# Fitting a nanobody to an N-acetyltransferase

The surface this nanobody covers on its target, an N-acetyltransferase, consists mostly of loops, with a few short stretches of strand. Small glycines and alanines lie among larger hydrophobic, polar and charged side chains. All structures and binding effects described here come from computational prediction, and none has been measured.

The target sequence is: MDDVFVHPSADVEDGAAVGAGTKVWHLAHVRSSARVGAGCVIGRNVYVDAGAVVGDRVKIQNNVSVYQGVTIEDEVFVGPCAVFTNDFRPRAQNPTWEITPTLVRRGASIGANATLVCGITVGEYAMVAAGSVVTRDVAPYQLVAGNPARPRGWVDAGGEVVSRDPATPPTGH

The starting nanobody is: QVQLQESGGGLVQAGGSLRLSCAASGSTSNIYLMGWYRQAPGKQREFVAISVDKYTIYAGSVKGRFTISRDNAKNTVYLQMNSLEPEDTAVYYCNVVRNGEAYWGQGTQVTVSA

This is the structural model for those sequences.
């Protein structure tokens, strides 16, 4: 409440839930029935849709749309211009379309300009390299890159690469 | 268009329990989120609990005391409120998100006396 900063150019709709310590920057739009946790940074021109769920201490960089169907757990980083989809069979005229959800687990990092094709889970502390197109689940602590994204190695909880052998998961965190 | 019917509010002494329910009718296919918000006098509407996809999420102030559940066959969401405190006094609103649009009930009053 009093600990929430909302830039005057941002639009946080009545019925949005925004936790204490969260900062909402220029031109951001947080819809009614969106949930954003405590201690977050909601960057410039970020859209958080009705039904989108964002946990605590999440950083969402500029120009990201978090559509209905997307759930982002605590301590996730979403790089600028990352893209989430929510319709697996998109057509301009489809009266029976349904949400296909995406889950980004605790502590994961999504690189700038990455695309997450809906229906996937990004595992805890996983790292999606910038510019990647992710079409499959990402394992916890896995580093993926490319279009389509493929395993490239493993990271620790701090994001340091601990192996570039994607076949051998590390034994520690 | 979704219509929401809340029930179960009322007056209760501190430490007591209430169960709220909310039935959604009308165009109910593709309901993604069902949940509860509340508004105390002079305060902004605040999040209480939501059921979305495979998650249930609670406000910190109600965690461990309140339980949300849904019956998807009946398009109904429930809020079991235990160990009620005077600070829980508010109008409780049912919330549904369908196809990117939010729908709200008329609200039901919960009053918790010391």
């Amino acid at each position: 409440m009093d600990d929430v900063f909302v830039h005057p150019s941002a639009d946080v709709e009545d019925g949005a839930a925004v936790g204490a310590g969260t900062k909402v920057w220029h031109l951001a739009h947080v819809r009614s029935s969106a949930r954003v946790g405590a201690g977050c940074v909601i960057g410039r021109n970020v859209y958080v849709d009705a039904g989108a769920v964002v946990g605590d201490r999440v950083k969402i960089q500029n120009n990201v749309s978090v559509y209905q169907g997307v759930t982002i757990e605590d301590e996730v980083f979403v790089g600028p211009c990352a893209v989430f989809t929510n319709d697996f069979r998109p057509r301009a005229q489809n009266p029976t379309w349904e949400i296909t959800p995406t889950l980004v687990r605790r502590g994961a990092s999504i690189g700038a300009n990455a695309t997450l094709v809906c229906g996937i889970t990004v595992g805890e502390y996983a790292m999606v390299a910038a510019g990647s197109v992710v079409t499959r689940d990402v394992a916890p602590y896995q580093l993926v890159a490319g279009n389509p994204a493929r395993p490239r190695g493993w990271v620790d909880a701090g994001g340091e690469v601990v192996s570039r052998d994607p076949a051998t998961p590390p034994t520690g965190h | 268009q979704v219509q929401l019917q809340e029930s179960g509010g009322g007056l209760v002494q501190a430490g007591g329990s209430l169960r709220l329910s909310c039935a959604a009718s009308g165009s109910t296919s593709n309901i993604y989120l069902m949940g509860w918000y509340r508004q105390a006098p002079g305060k902004q509407r605040e999040f209480v609990a939501i059921s979305v996809d495979k998650y249930t999420i609670y406000a910190g102030s109600v965690k461990g005391r309140f339980t949300i559940s849904r019956d998807n066959a009946k398009n109904t969401v429930y809020l079991q409120m235990n160990s009620l405190e005077p600070e829980d006094t508010a109008v409780y609103y049912c919330n549904v998100v369908r196809n990117g649009e939010a729908y709200w009930g008329q609200g039901t009053q919960v009053t918790v006396s010391a």

Residues are numbered sequentially along each chain, without an antibody numbering scheme. Each round makes one or two swaps in the current lead, meaning the best nanobody so far.

## The CDR loops and the surface around target Gln68

What happens when the starting design takes Y32L + V97N?

The pair is predicted to weaken binding greatly. In the current lead, CDR1's Tyr32 rests against target Gln68, Gly69 and Ile99 and hydrogen-bonds to the Gly69 backbone, while CDR3's Val97 covers target Ala50, Gly51 and Gln68. The variant cannot be placed reliably. Leucine lacks tyrosine's hydroxyl and asparagine brings polarity to a largely nonpolar spot, so either could be responsible.

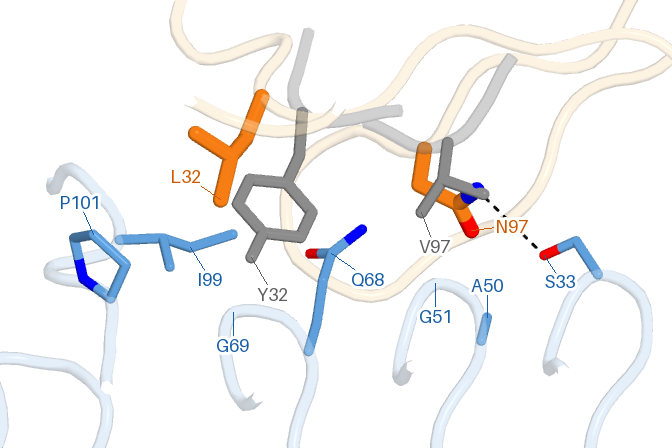
Y32L + V97N beside target Ala50, Gly51, Gln68, Gly69 and Ile99, with old side chains in gray, new ones in orange and target residues in blue. Dashes in these pictures mark polar contacts in a single prediction; the text counts only contacts that most of the models share.

How does Y55K + G100P fare?

It ranks lower. CDR2's Tyr55 ordinarily lies against target Thr71 and Leu103 and hydrogen-bonds to Glu73, while the backbone of CDR3's Gly100 bonds to target Arg31 and Gln68. The new contacts are uncertain, but losing an aromatic ring and constraining a bonded backbone with proline are both plausible costs.

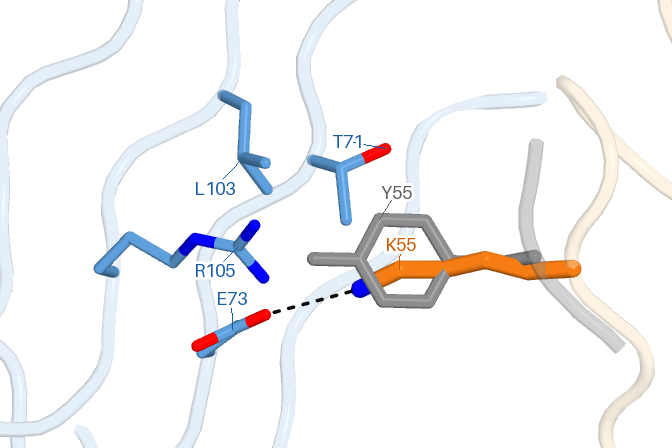
Y55K with target Thr71, Glu73, Leu103 and Arg105.

What does G100D do alone?

It is predicted to diminish binding. No dependable arrangement emerges to show whether glycine's backbone bonds survive. Target Asp49 is nearby, so repulsion between the carboxylates may contribute.

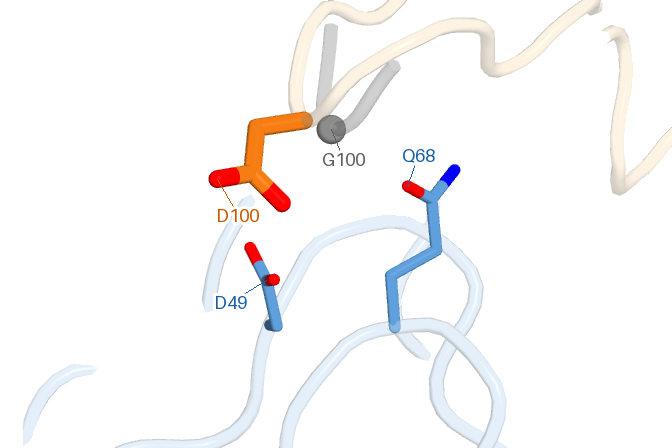
G100D near target Asp49 and Gln68.

How does CDR1 respond to N30V?

The variant comes out far behind in the prediction. The nanobody's Asn30 only grazes target Trp97, Glu98 and Ile99, and the valine version has no trustworthy placement. Such light contacts do not explain so large an effect, though asparagine might help shape the loop.

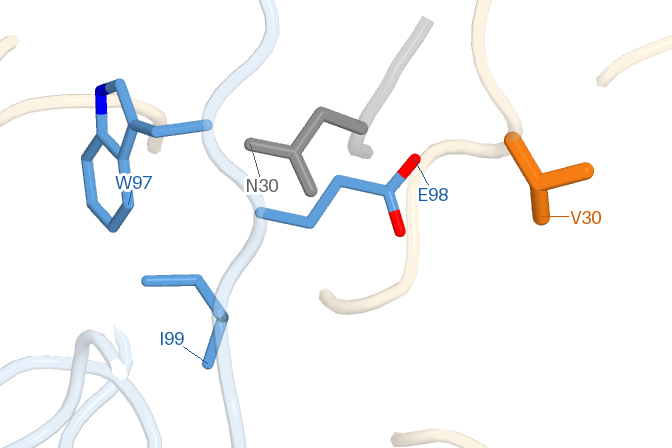
N30V, laid onto the earlier design's pose, near target Trp97, Glu98 and Ile99.

What comes of K54R + G100S?

This pair is predicted to strengthen binding and becomes the current lead. The nanobody's Ser100 keeps glycine's backbone bonds to target Arg31 and Gln68 and adds hydrogen bonds to Asp49 and Gln68. A small hydroxyl is a natural partner for a carboxylate. In CDR2, Arg54 brushes target Leu103 and Thr121, where lysine had no lasting contact, while CDR3's Val97 loses its packing against target Gln68. Serine offers the more visible explanation, but neither swap is tested alone.

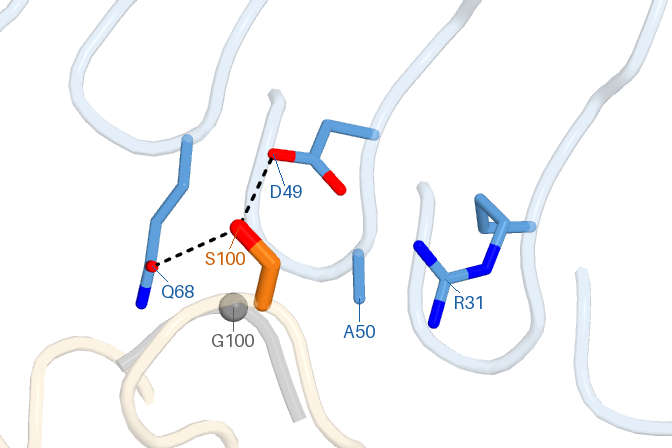
G100S among target Arg31, Asp49, Ala50 and Gln68.

## CDR2 and the surface from target Val53 to Pro101

Where does D53I + I57L leave the design?

It ranks higher, and both swaps carry forward. The nanobody's Asp53 packed against target Pro101, whereas Ile53 lightly touches both Ile99 and Pro101. Its Leu57 leans on target Arg35, where isoleucine met target Val53. The gain comes although Ser100 loses its side-chain bond to target Gln68. Removing a charge from a nonpolar neighborhood may help, but the contacts do not settle which swap matters.

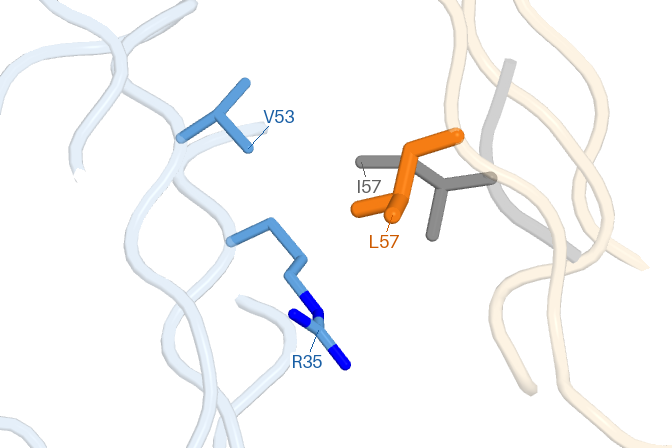
I57L with target Arg35 and Val53.

What is the effect of V52T?

It is predicted to boost binding and joins the current lead. Valine here skims target Gly51 and Thr71, and the similarly shaped threonine skims Gly51 and Val53. The clearer change is at the nanobody's Arg54, which now packs against target Pro101 and hydrogen-bonds to Thr121. Threonine may therefore act indirectly, by adjusting how CDR2 sits.

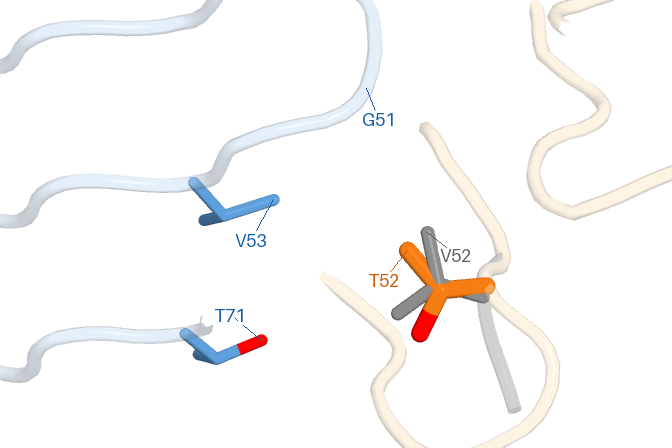
V52T near target Gly51, Val53 and Thr71.

## CDR1 and CDR3 along target Gly69, Trp97 and Ile99

How does the updated nanobody take Y32L + N99K?

The pair is predicted to be severely damaging. In the current lead, Tyr32 spans target Gly51, Gln68, Gly69 and Ile99 and still bonds to the Gly69 backbone, whereas CDR3's Asn99 only brushes target Gln68 and Trp97. The variant's placement is unresolved. Tyrosine has more contacts to lose, but lysine may share the blame.

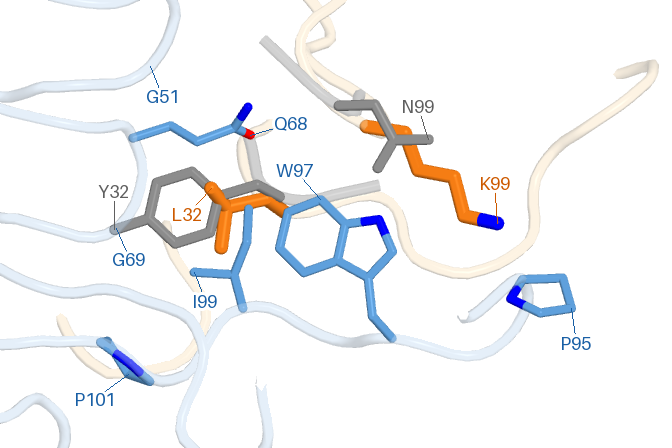
Y32L + N99K with target Gly51, Gln68, Gly69, Trp97 and Ile99.

What about Y32N + A102V?

It ranks far lower. Of tyrosine's contacts, the smaller Asn32 retains only target Ile99, although nearby Asn30 in CDR1 gains contacts with target Glu98 and Ile99. In CDR3, Val102 extends alanine's packing on target Ser32 to Ser33. Meanwhile, the nanobody's Glu101 loses its salt bridge to target Arg31, and framework Trp104 loses its hydrogen bond to target Ser32. Both sites appear disturbed.

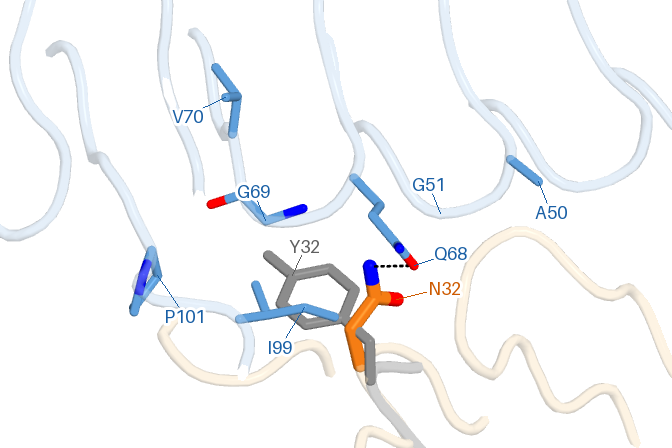
Y32N beside target Gly51, Gln68, Gly69 and Ile99.

How do the adjacent swaps Y32L + L33M compare?

They come out far behind in the prediction. The nanobody's Met33 meets target Gly51 just as leucine did, but Leu32 holds only target Ile99, without the bond to Gly69. Its Asn30 again picks up target Glu98 and Ile99, while its Ile53 slips off target Pro101, on which it rests in the current lead. The missing tyrosine is the likelier cause, though it is not isolated.

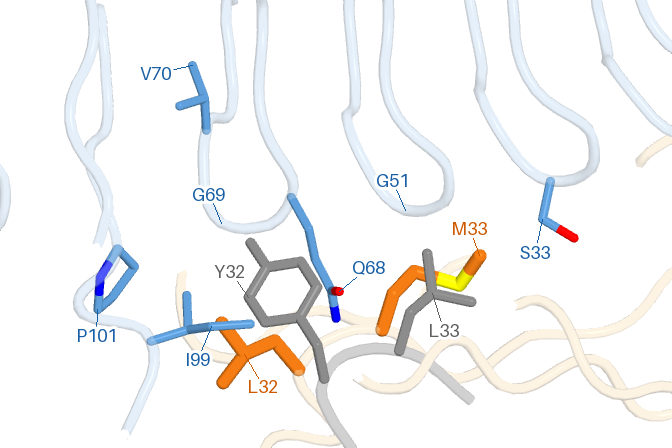
Y32L + L33M with target Gly51, Gln68, Gly69, Ile99 and Pro101.

What follows from R98N + N99D in CDR3?

This round is predicted to diminish binding. Before and after, nanobody position 98 makes only glancing contact with target Gln68, and position 99 with target Gln68 and Trp97, so the contacts offer no explanation. The loop does become more negative, which might be unfavorable near the target's acidic residues.

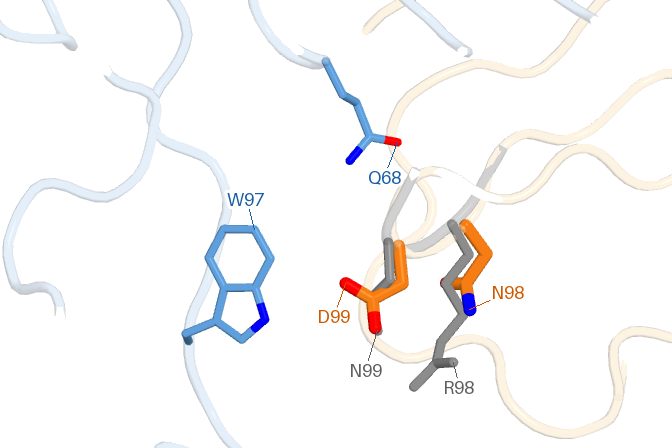
R98N + N99D near target Gln68 and Trp97.

Where does Y32R + S100I rank?

It ranks far lower, and no reliable model of the complex results. Flexible, charged arginine probably cannot copy the way Tyr32 lies across the target around Gly69. Isoleucine also lacks the hydroxyl that lets the nanobody's Ser100 bond to target Asp49. Either change could be costly.

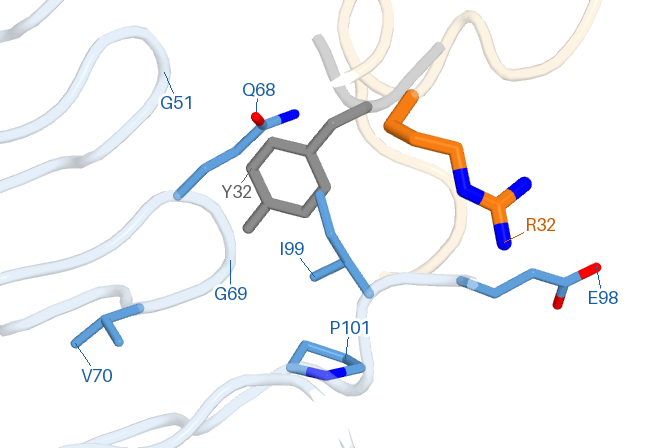
Y32R among target Gly51, Gln68, Gly69, Glu98 and Ile99.

What happens with the smaller side chains of Y32Q + V97A?

They are predicted to weaken binding sharply. The nanobody's Gln32 still reaches target Gln68 and Gly69, but gives up Gly51, Ile99 and the hydrogen bond to Gly69. Its Ala97 keeps target Ala50 and loses Gly51. Elsewhere on the nanobody, Ser100 loses its backbone bond to target Gln68, while Asn30 gains contacts with target Glu98 and Ile99. Together the swaps seem to leave this patch underfilled.

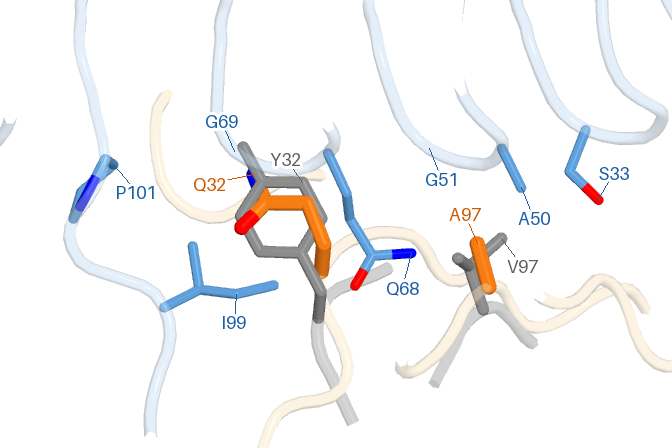
Y32Q + V97A beside target Ala50, Gly51, Gln68, Gly69 and Ile99.

## CDR3 and the loops bearing target Arg31 and Asp49

What does N30K + S100Y bring?

It comes out behind in the prediction. The nanobody's Lys30 trades asparagine's hydrogen bond to the target Trp97 backbone for a salt bridge with Glu98. Its Tyr100 packs against target Asp49, Gln68 and Trp97 and bonds to Asn86, but of serine's bonds keeps only the one to Arg31. CDR1's Tyr32 also loses its bond to target Gly69. The new contacts apparently do not repay those displaced.

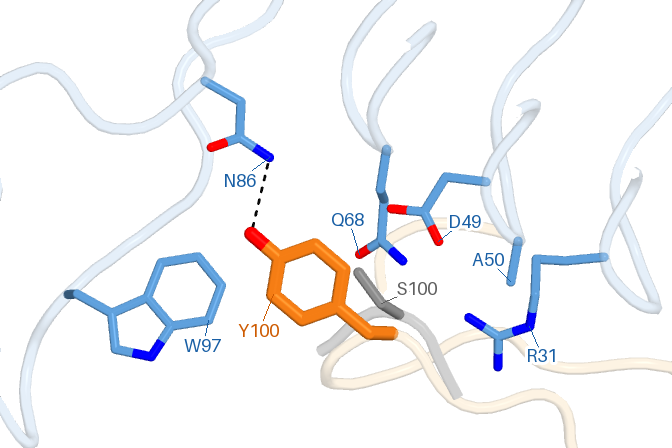
S100Y with target Arg31, Asp49, Gln68, Asn86 and Trp97.

How does I53P + S100F turn out?

It is predicted to be very damaging. In CDR2, Pro53 gives up isoleucine's packing on target Pro101, and Tyr55 loses its bond to target Glu73. In CDR3, Phe100 keeps the backbone bond to target Arg31 and lies against Gln68, Trp97 and Ile99, but the bonds to Asp49 and Gln68 disappear. The added nonpolar contact seems a poor exchange for losses in both loops.

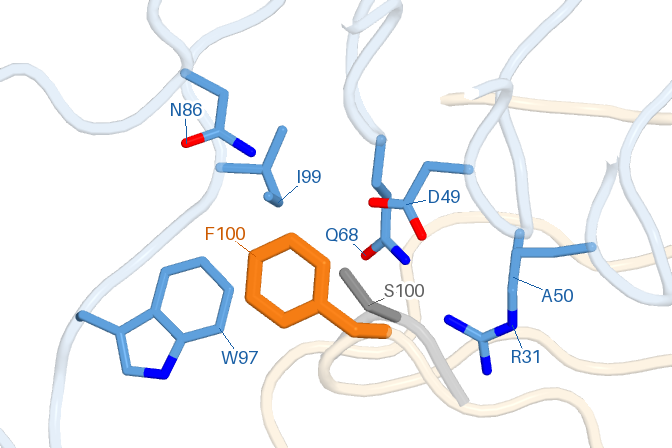
S100F near target Arg31, Asp49, Gln68, Trp97 and Ile99.

And I53L + S100P, at the same positions?

This pair ranks far lower. Though as hydrophobic as isoleucine, the nanobody's Leu53 fails to hold target Pro101, suggesting that shape matters. Its Pro100, with neither a hydroxyl nor a backbone NH, retains only the bond to target Arg31. Along CDR3, Asn99 gains packing on target Trp97, but Glu101 loses its salt bridge to target Arg31 and Ala102 leaves target Ser32.

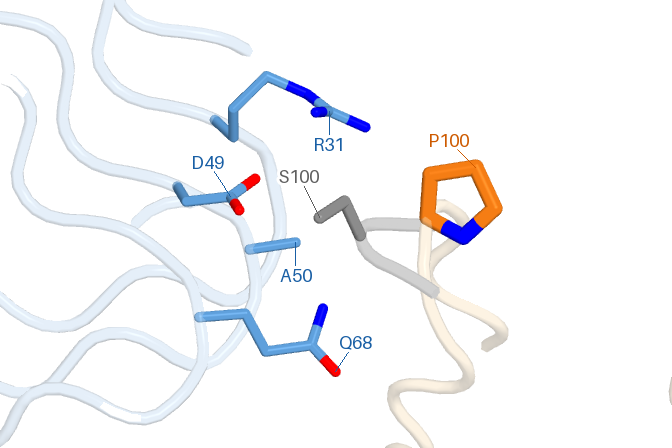
S100P among target Arg31, Asp49, Ala50 and Gln68.

What difference does the extra carbon of V97I make?

It is predicted to diminish binding greatly. The nanobody's Val97 sits against target Ala50 and Gly51, whereas the isoleucine variant finds no convincing position. Packing against such small residues brings a side chain close to the target backbone, so there may be no room to grow.

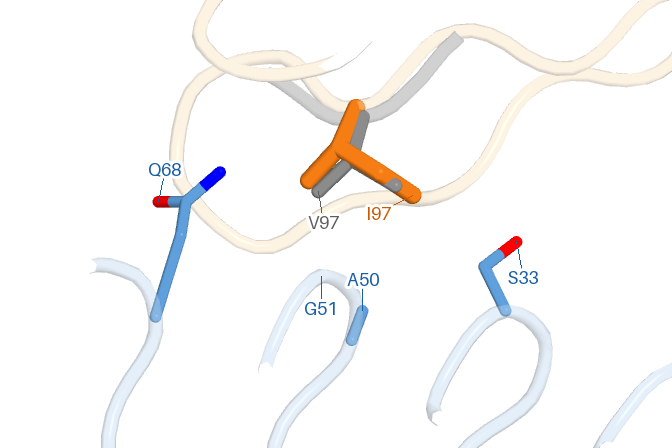
V97I beside target Ser33, Ala50, Gly51 and Gln68.

How does CDR3 take S100M + A102D?

The variant comes out far behind in the prediction. Its Met100 keeps the backbone bond to target Arg31 but loses serine's bonds to Asp49 and Gln68. Its Asp102 packs against and hydrogen-bonds to target Ser32 and Ser33, where alanine simply rested on Ser32, and its Asn99 gains a backbone bond to target Gln68. However, the nanobody's Glu101 loses the salt bridge to target Arg31, and its Tyr32 lifts off target Gly51. The losses appear to outweigh the gains.

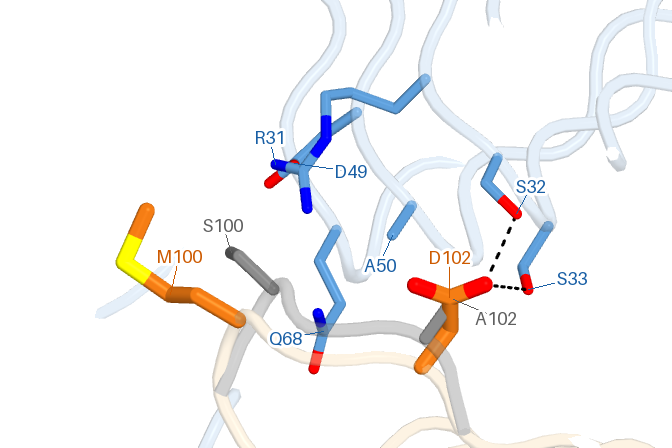
S100M + A102D with target Arg31, Ser32, Ser33, Asp49 and Gln68.

## The interface as a whole

The best design overall carries V52T + D53I + K54R + I57L + G100S and ranks far higher than the starting nanobody, with a confidently predicted interface.

Its sequence is: QVQLQESGGGLVQAGGSLRLSCAASGSTSNIYLMGWYRQAPGKQREFVAISTIRYTLYAGSVKGRFTISRDNAKNTVYLQMNSLEPEDTAVYYCNVVRNSEAYWGQGTQVTVSA

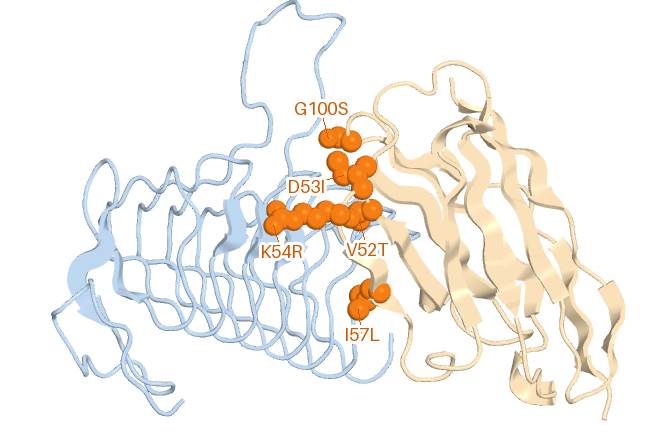
The whole final complex, with the target in pale blue, the nanobody in pale orange and side chains that differ from the start as orange spheres.

What does this target want from a binder?

In CDR1, the predictions favor Tyr32, whose ring covers the target around Gln68 and Ile99 while its hydroxyl reaches the Gly69 backbone. Every variant lacking it ranks far lower, though each also carries a second swap. In CDR3, they favor compact, nonpolar Val97 over target Ala50 and Gly51, and a small hydrogen-bond donor, Ser100, beside target Asp49. The nanobody's Asn95, Glu101, Ala102 and Trp104 complete that side by engaging the target loop from Arg31 to Ser33.

In CDR2, the favored combination has Thr52, branched Ile53 on target Pro101, and Leu57 against target Arg35. The long Arg54 reaches to bond with target Thr121 and the Ile120 backbone, and aromatic Tyr55 covers target Thr71 and Leu103 while bonding to Glu73. Of the retained swaps, only V52T is shown to be advantageous by itself in the prediction.

Single swaps argue against valine at nanobody position 30, isoleucine at 97 and aspartate at 100. Paired swaps add caution about replacing Tyr32, putting proline or a bulky residue at 100, and making positions 98 and 99 more negative. Throughout, the predictions favor keeping the hydrogen bonds to target Asp49 and Gly69 and the backbone bond to Gln68 over trading them for additional contact.